# Changing side chains in a nanobody against an Imm1 family immunity protein

Target, an Imm1 family immunity protein from uncultured Jatrophihabitans sp.: MTDVTMTWDGDDGEVVNPPVEELVRRIRALDGQRLTIVTLQSETGYFAVGGSAFDGLVVYADLGDGDFWSVLSPVTSSTRTVTVVAGGQPGDYEERLVTTAEVAVSAATQFLASGTLSGDAEWIKS

Starting nanobody, numbered sequentially along the chain: QVQLVESGGGLVQAGGSLRLSCAASGATRSVNVMTWFRQAPGKEREFVAAVDRFGHNTTYLPSVKGRFTISRDNAKNTVYLQMSSLKPEDTAVYYCGGARYYKGEGEENYDYWGQGTQVTVSS

Predicted complex (target, then binder):
């Protein structure tokens, strides 16, 4: 049994073993300005949702195997870059890596429950 | 609780290159942003670059953008600063810093610091 710690920016809070409804609420509150990232960290894994629930979210994970994984957008394959602020830090992401709040919530809920990547999302190795 | 140790500094000719390393140890799981600052004699400590945990989000001081590259190897708990096209004004002690999240370029936003490594760029 492994604890999962949720953390977020803004007021820099954390909760160990968060209720699913709190995880969902915090992801949907991401505005890409004051609140820009929610993370889940376990013994071997790290999962992050960053950006704006309104304008687009990036979702990435490290499962402790040396590889990083990113969720692919369900709506575009564009490789043009857009700026996403995650963890307070701007970064350039290909549009195909910027997804919706619905996809991010589903993926984060799966990771919280099982420490695994959601089979309902499409993932690309970085 | 987190220990940061810089290395790789030295004397280099203008136009040359140098790679700095910062090895992190201890309770590093909460350190999601790693940064480089520098301090020239008689000046305040100046932000140089920052990188997030995955290497996706990077921030650079405008005067070094395109010449310096920050990168991170989480397997080794090490952050690097690859410096190229070095200029005499890059001469400084370079410090590695760490924090949970990026909160800007002020040194007060970082919780952990190394002891620094000297970089000297001669004309």
């Amino acid at each position: 049994m492994t604890d999962v710690t949720m953390t977020w920016d803004g007021d820099d809070g954390e909760v160990v073993n968060p209720p699913v409804e709190e995880l969902v609420r915090r992801i949907r509150a991401l505005d890409g300005q004051r609140l820009t990232i929610v993370t889940l960290q376990s013994e071997t894994g790290y999962f992050a949702v960053g950006g704006s629930a309104f304008d687009g979210l990036v979702v990435y994970a490290d499962l402790g195997d040396g590889d990083f994984w990113s969720v692919l957008s369900p709506v575009t394959s564009s490789t043009r870059t857009v700026t996403v602020v995650a963890g307070g830090q701007p970064g350039d992401y290909e549009e195909r890596l910027v997804t919706t709040a619905e996809v991010a919530v589903s993926a984060a809920t799966q990771f919280l429950a099982s420490g695994t990547l959601s089979g309902d999302a499409e993932w690309i190795k970085s | 609780q987190v220990q940061l140790v810089e290395s790789g500094g030295g004397l280099v000719q203008a136009g040359g290159s140098l790679r700095l390393s910062c090895a992190a140890s201890g309770a590093t799981r909460s350190v999601n942003v790693m940064t480089w600052f520098r301090q020239a004699p008689g000046k305040e400590r100046e932000f140089v670059a920052a990188v997030d945990r995955f290497g996706h989000n990077t921030t650079y001081l405008p005067s070094v953008k395109g010449r310096f590259t920050i990168s991170r190897d989480n397997a080794k708990n090490t952050v690097y600063l690859q410096m190229s096209s070095l200029k005499p004004e890059d001469t400084a002690v370079y410090y590695c810093g760490g924090a949970r999240y990026y909160k800007g370029e002020g040194e007060e936003n970082y919780d952990y610091w190394g002891q620094g490594t000297q970089v000297t760029v001669s004309s």

All structures and binding outcomes here are computed predictions, not measurements.

## V51G+Y102D

In the starting nanobody, our first baseline, V51 in CDR2 only grazes target Q89. Y102 in CDR3 rests against target G88 and Q89 and makes a backbone-to-backbone hydrogen bond with G87.

Predicted binding verdict for V51G+Y102D: much worse. The mutant has no reliable pose. Aspartate probably cannot replace the ring's packing, and glycine may loosen CDR2.

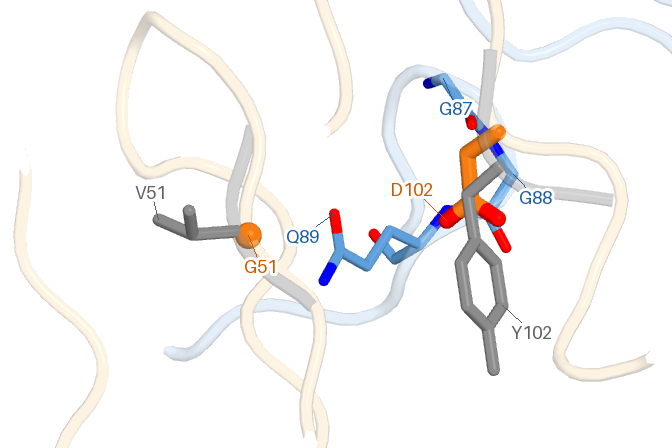
V51G+Y102D laid onto the baseline pose near target G87, G88 and Q89, with old side chains gray, new ones orange and target residues blue. Throughout, dashed lines are the polar contacts of just the one model drawn; some don't hold up in repeat predictions, and the text doesn't count them.

## Y101E+Y102G

Both CDR3 tyrosines change. Y101 hydrogen-bonds to target T7 and contacts W8, D9 and I37, while the binder's Y102 covers target G88 and Q89.

As a result of Y101E+Y102G, predicted affinity falls sharply. No dependable complex emerges, plausibly because two packing surfaces vanish and a negative charge arrives near target D9.

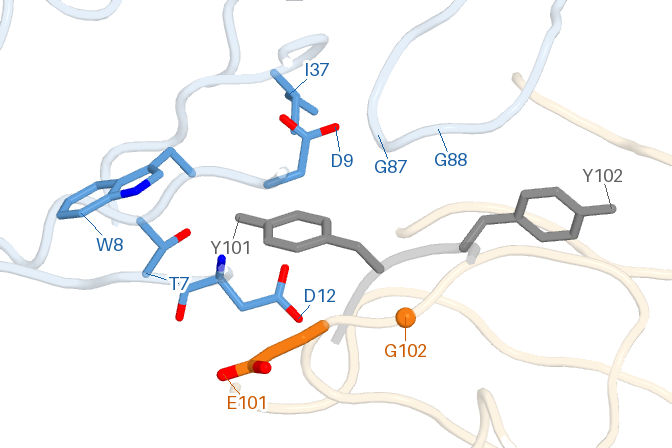
Y101E+Y102G laid onto the baseline pose near target T7, W8, D9, I37 and G87.

## F54L+Y102K

F54 in CDR2 nestles among target Y46, Y60, A61, D62 and F68. It becomes leucine, while the binder's Y102, beside target Q89, becomes lysine.

Here is what F54L+Y102K does to this binder: it lowers predicted affinity. The pose is uncertain. Leucine may fill the aromatic patch less well, though either change could be responsible.

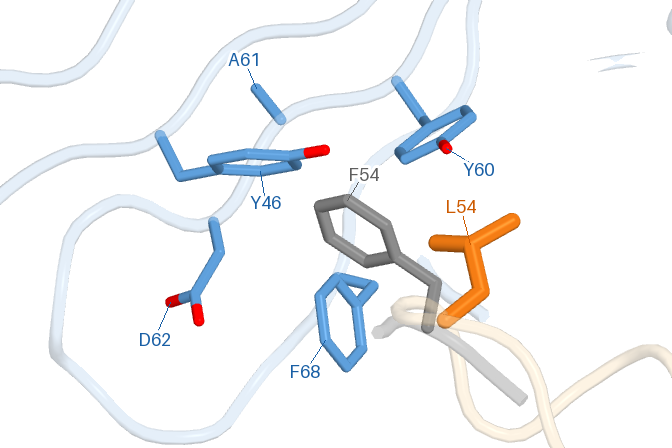
F54L among target Y46, Y60, A61, D62 and F68.

## H56G+E105P

H56 in CDR2 leans on target Y93, whereas E105 in CDR3 has no lasting contact.

The H56G+E105P mutant's modelled engagement likely stays about the same. G56 brushes target D92, and P105 still has no steady partner. The binder's R53 gains target Y60, and its F54 trades target Y46, A61 and F68 for I37 and A48. This repacking may offset the missing histidine. Neither change is kept.

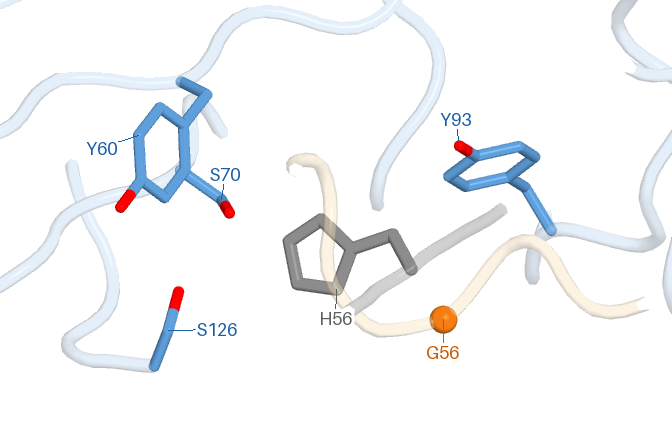
H56G near target Y60, S70, Y93 and S126.

## N57S+Y101M

N57 in CDR2 hydrogen-bonds with target V84, Q89 and Y93 and lies along P90 and G91. The binder's Y101 bonds to target T7.

Predicted binding verdict for N57S+Y101M: worse. The mutant cannot be placed with confidence. Serine may be too short to sustain asparagine's network, and methionine lacks tyrosine's ring and hydroxyl.

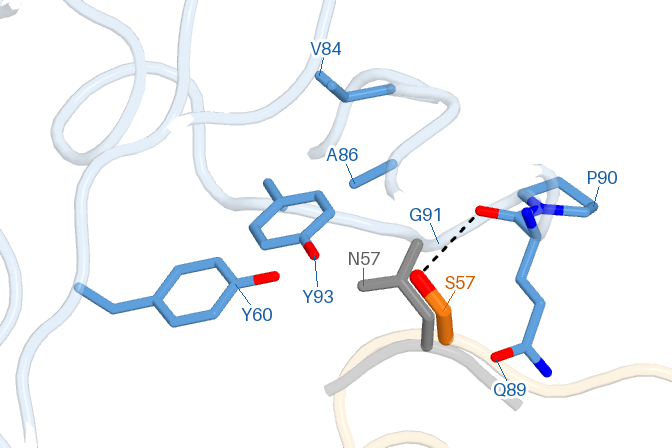
N57S beside target V84, Q89, P90, G91 and Y93.

## F54M+H56Y

Both changes fall in CDR2, where F54 occupies the target's aromatic patch and H56 meets target Y93.

With F54M+H56Y, computed affinity roughly holds. M54 still touches target Y46, Y60 and F68, while Y56 keeps target Y93 and adds a hydrogen bond to S126. Flexible, nonpolar methionine may stand in for the ring, or the new bond may mask a loss. The baseline stays.

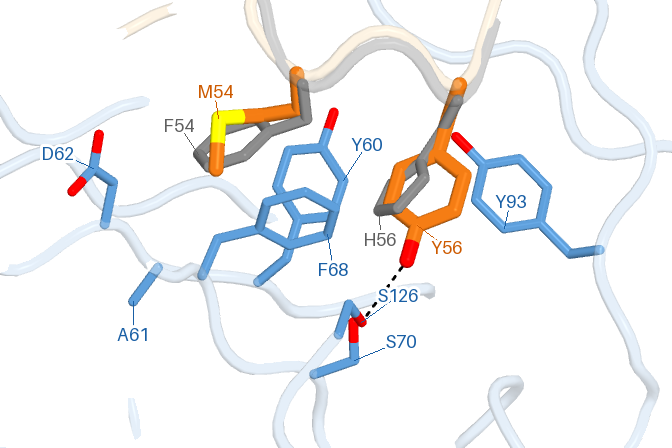
F54M+H56Y with target Y60, F68, Y93 and S126.

## N32F+R53Y

N32 in CDR1 and R53 in CDR2 both rest against target Y46.

Here is what N32F+R53Y does: it raises predicted affinity. F32 contacts target I37 as well as Y46. The binder's Y53 lies against target Y46, D62 and F68 and hydrogen-bonds to D62, although its N57 gives up target V84, P90 and G91. The rings probably suit these largely nonpolar strand surfaces better than the polar side chains they replace. This mutant becomes the baseline.

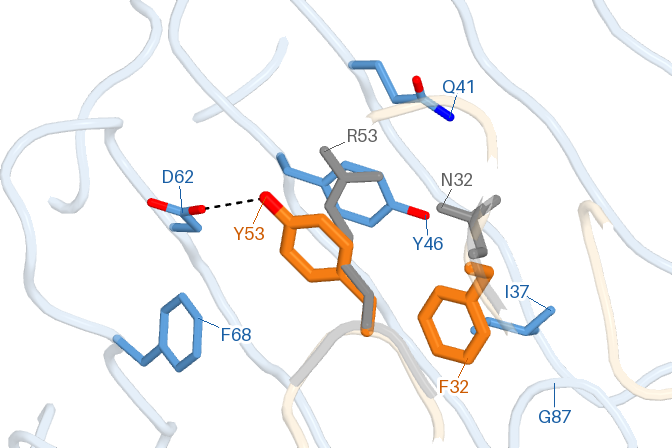
N32F+R53Y with target I37, Y46, D62 and F68.

## F54K+N57L

The binder's F54 now contacts target Y46, A48, Y60, A61 and F68, and its N57 hydrogen-bonds with target Q89 and Y93.

The F54K+N57L mutant's engagement is expected to fade greatly, and no trustworthy pose is found. Burying lysine's charge among nonpolar residues is probably costly, and leucine's side chain cannot form hydrogen bonds.

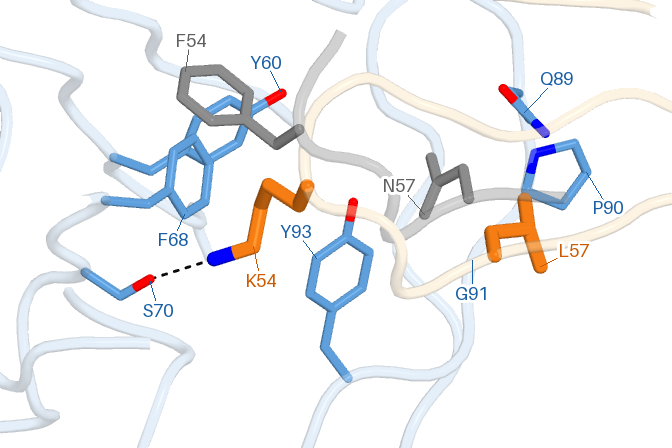
F54K+N57L near target Y60, F68, Q89 and Y93.

## S30R+Y101G

S30 in CDR1 scarcely reaches target Q41. The binder's Y101 hydrogen-bonds to target T7 and the W8 backbone and also touches D9, I37 and G87.

Predicted binding verdict for S30R+Y101G: improved. R30 stretches over target Q41, T44 and Y46, bonding to the S42 and E43 backbones and, through its own backbone, to Q41. G101 only skims target D9 and G87. Elsewhere, the binder's T28 gains target T5, while its N57 loses hydrogen bonds with target Q89.

Arginine's reach and hydrogen-bond donors may outweigh the lost tyrosine, or glycine may let the binder settle better. Both changes enter the baseline.

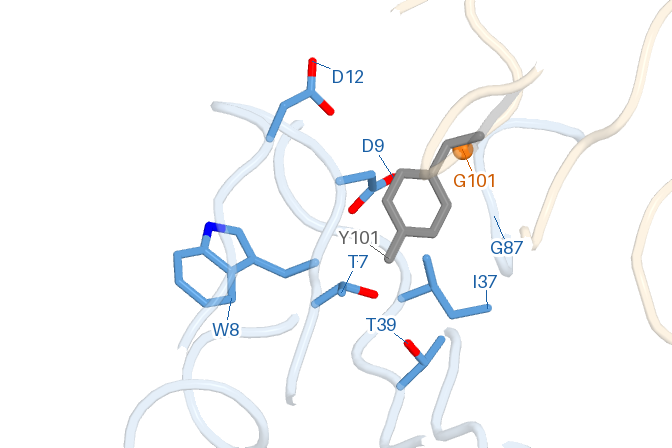
Y101G near target T7, W8, D9, I37 and G87.

## F32I+Y53K

The binder's F32 sits against target I37 and G87, and its Y53 contacts target Y46 and hydrogen-bonds to D62.

As a result of F32I+Y53K, predicted affinity drops steeply. Both new side chains touch target Y46, and K53 forms a salt bridge with target D62. However, the pose shifts, and the binder's R30 loses its backbone bond to target Q41. A new charge pair apparently cannot replace the fit of two rings.

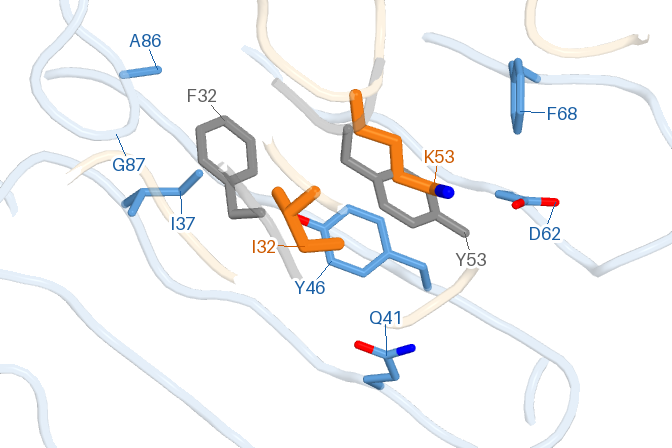
F32I+Y53K with target I37, Q41, Y46, D62 and G87.

## T28S+F54T

T28 in CDR1 touches target T5, while the binder's F54 fills the patch around target Y60 and F68.

Here is what T28S+F54T does: it greatly lowers modelled affinity. The complex is too uncertain to read contacts from. Small, polar threonine probably leaves the patch underfilled, though the methyl group lost at position 28 may also matter.

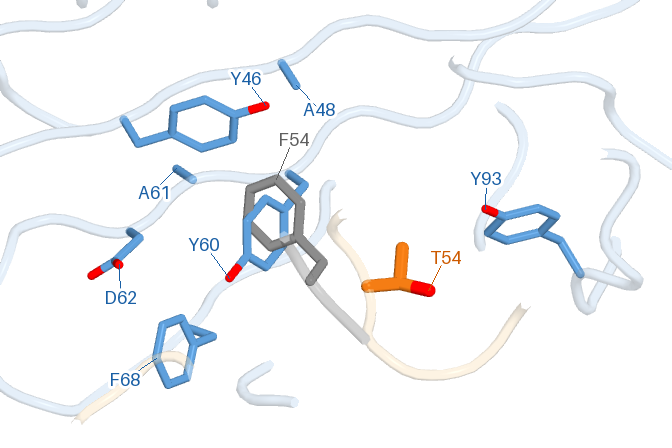
F54T among target Y46, A48, Y60, A61 and F68.

## H56I+Y102E

The binder's H56 lies against target Y60 and Y93, and its Y102 still follows target G87 to Q89.

The H56I+Y102E mutant's predicted engagement fades severely, leaving no convincing pose. Glutamate may be a poor substitute for a flat ring over the target's glycines, but its effect cannot be separated from isoleucine's.

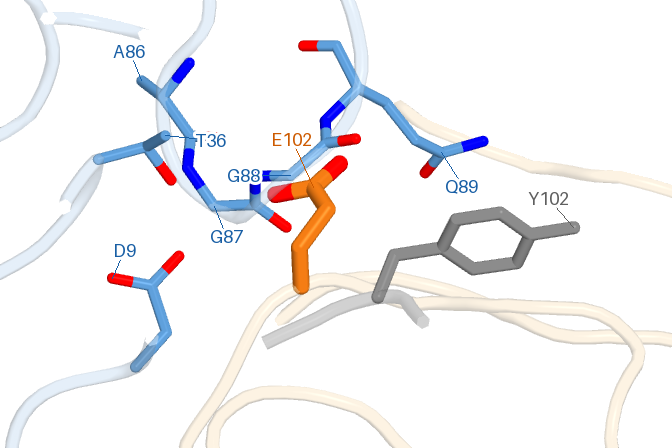
Y102E laid onto the baseline pose near target D9, G87, G88 and Q89.

## F32Y+R100K

The binder's F32 contacts target I37 and G87. R100 in CDR3 touches target T7, W8 and D12, bonds to the G13 backbone and forms a salt bridge with E14.

Predicted binding verdict for F32Y+R100K: improved. Y32 adds target Y46 to the ring's contacts. K100 loses the backbone bond but keeps the salt bridge, lying along target T7, W8, D12, G13 and E14. These conservative changes seem to refine packing while preserving ring and charge. Both join the baseline.

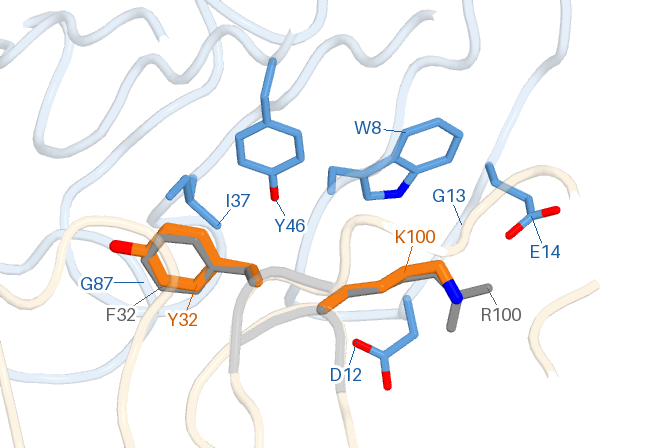
F32Y+R100K with target W8, D12, E14, I37, Y46 and G87.

## H56I+K103R

The binder's H56 touches target Y60 and Y93, and K103 in CDR3 forms a salt bridge with target D12.

With H56I+K103R, computed affinity decreases. Yet I56 keeps both partners, and R103 retains the salt bridge while adding a bond to the target's G10 backbone. The contacts do not explain the decline.

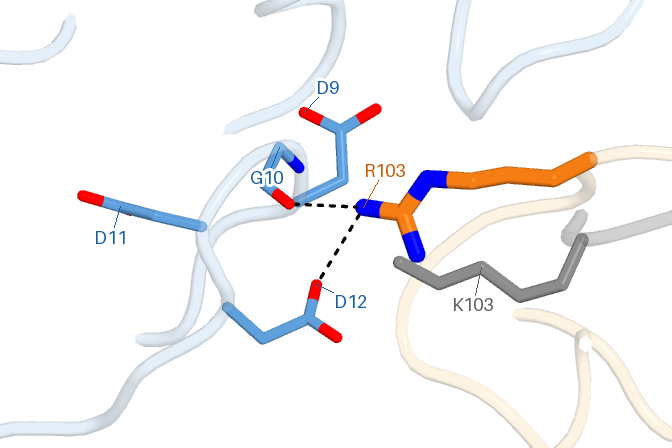
K103R beside target D9, G10, D11 and D12.

## Y53G+Y102L

Two binder tyrosines change: Y53, against target Y46 and D62, and Y102, against target G88 and Q89.

Here is what Y53G+Y102L does: it cuts predicted affinity heavily. No reliable placement is found. Glycine offers no side chain and leucine no flat face, so two separate parts of the interface probably weaken together.

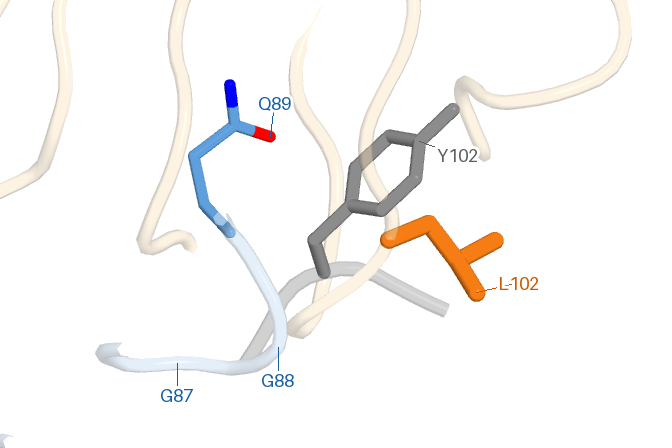
Y102L beside target G87, G88 and Q89.

## Y32F+G101N

The binder's Y32 contacts target I37, Y46 and G87, while its G101 hardly meets target D9 and G87.

The Y32F+G101N mutant's engagement is expected to weaken greatly. F32 keeps the same partners, and N101 touches target D9 and hydrogen-bonds to D12. CDR1 contacts rearrange, however: T28 loses target T5, and R30 gains a salt bridge with target E14 but loses its backbone bond to Q41. Asparagine may nudge the binder out of position, though the missing hydroxyl could contribute.

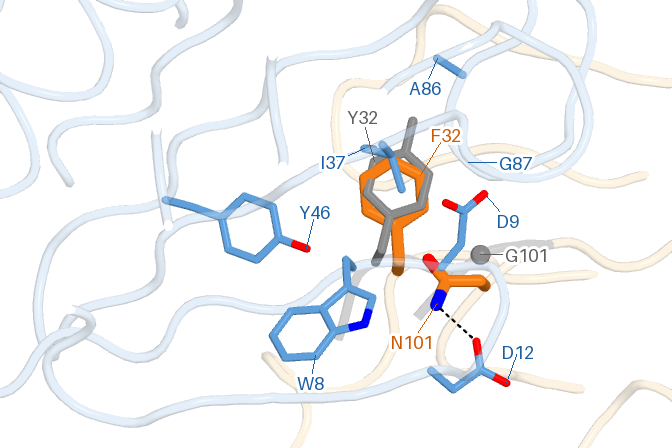
Y32F+G101N with target D9, D12, I37, Y46 and G87.

## Y53V+Y102F

The binder's Y53 hydrogen-bonds to target D62 and rests on Y46, while its Y102 covers target G88 and Q89.

Predicted binding verdict for Y53V+Y102F: much worse. In a different pose, V53 touches target I37 and Y46 but not D62. F102 keeps the backbone bond to target G87 and contact with Q89, but loses G88. Valine's short reach is a plausible cause, although the hydroxyl at position 102 may matter too.

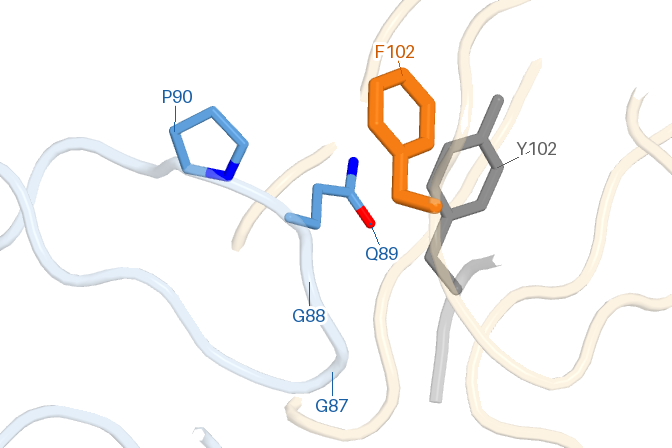
Y102F beside target G87, G88, Q89 and P90.

## The resulting design

The best design carries S30R+N32Y+R53Y+R100K+Y101G. It is predicted to bind far better than the starting nanobody, through a confidently modelled interface.

Final sequence: QVQLVESGGGLVQAGGSLRLSCAASGATRRVYVMTWFRQAPGKEREFVAAVDYFGHNTTYLPSVKGRFTISRDNAKNTVYLQMSSLKPEDTAVYYCGGAKGYKGEGEENYDYWGQGTQVTVSS

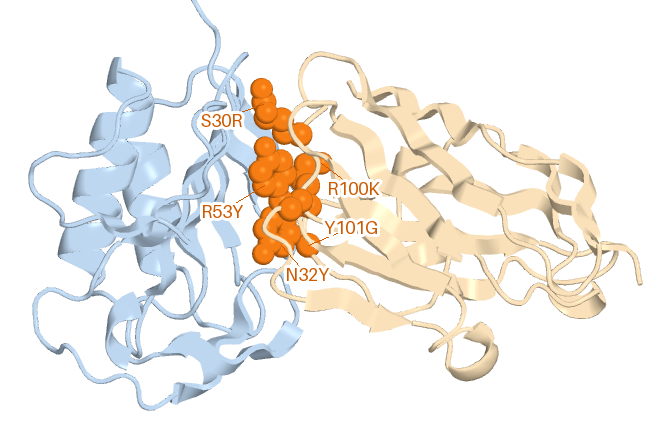
The whole final complex, with the target pale blue, the binder pale orange and side chains that differ from the start as orange spheres.

## What this target wants from a binder

The predictions favor aromatic side chains against the target's strands: tyrosine at binder position 32 for target I37 and Y46, tyrosine at 53 for target Y46 and D62, and phenylalanine at 54 for the patch around target Y60 and F68. Methionine at 54 is tolerated alongside H56Y. They also favor tyrosine at 102, along target G87 to Q89, since every mutant replacing it fares worse.

Around these rings, the favored binder has R30 bonding to the target's S42 and E43 backbones, and K100 and K103 pairing with target E14 and D12, respectively. It keeps H56 against target Y60 and Y93, holds its polar N57 and T59 beside target Q89, and has glycine at 101 in company with R30.

The predictions argue against charged or small polar residues at 54, stripping the rings from 32, 53 or 102, and trusting a new salt bridge or hydrogen bond when established contacts are lost elsewhere. Because the changes come in pairs, each single-position preference remains an inference.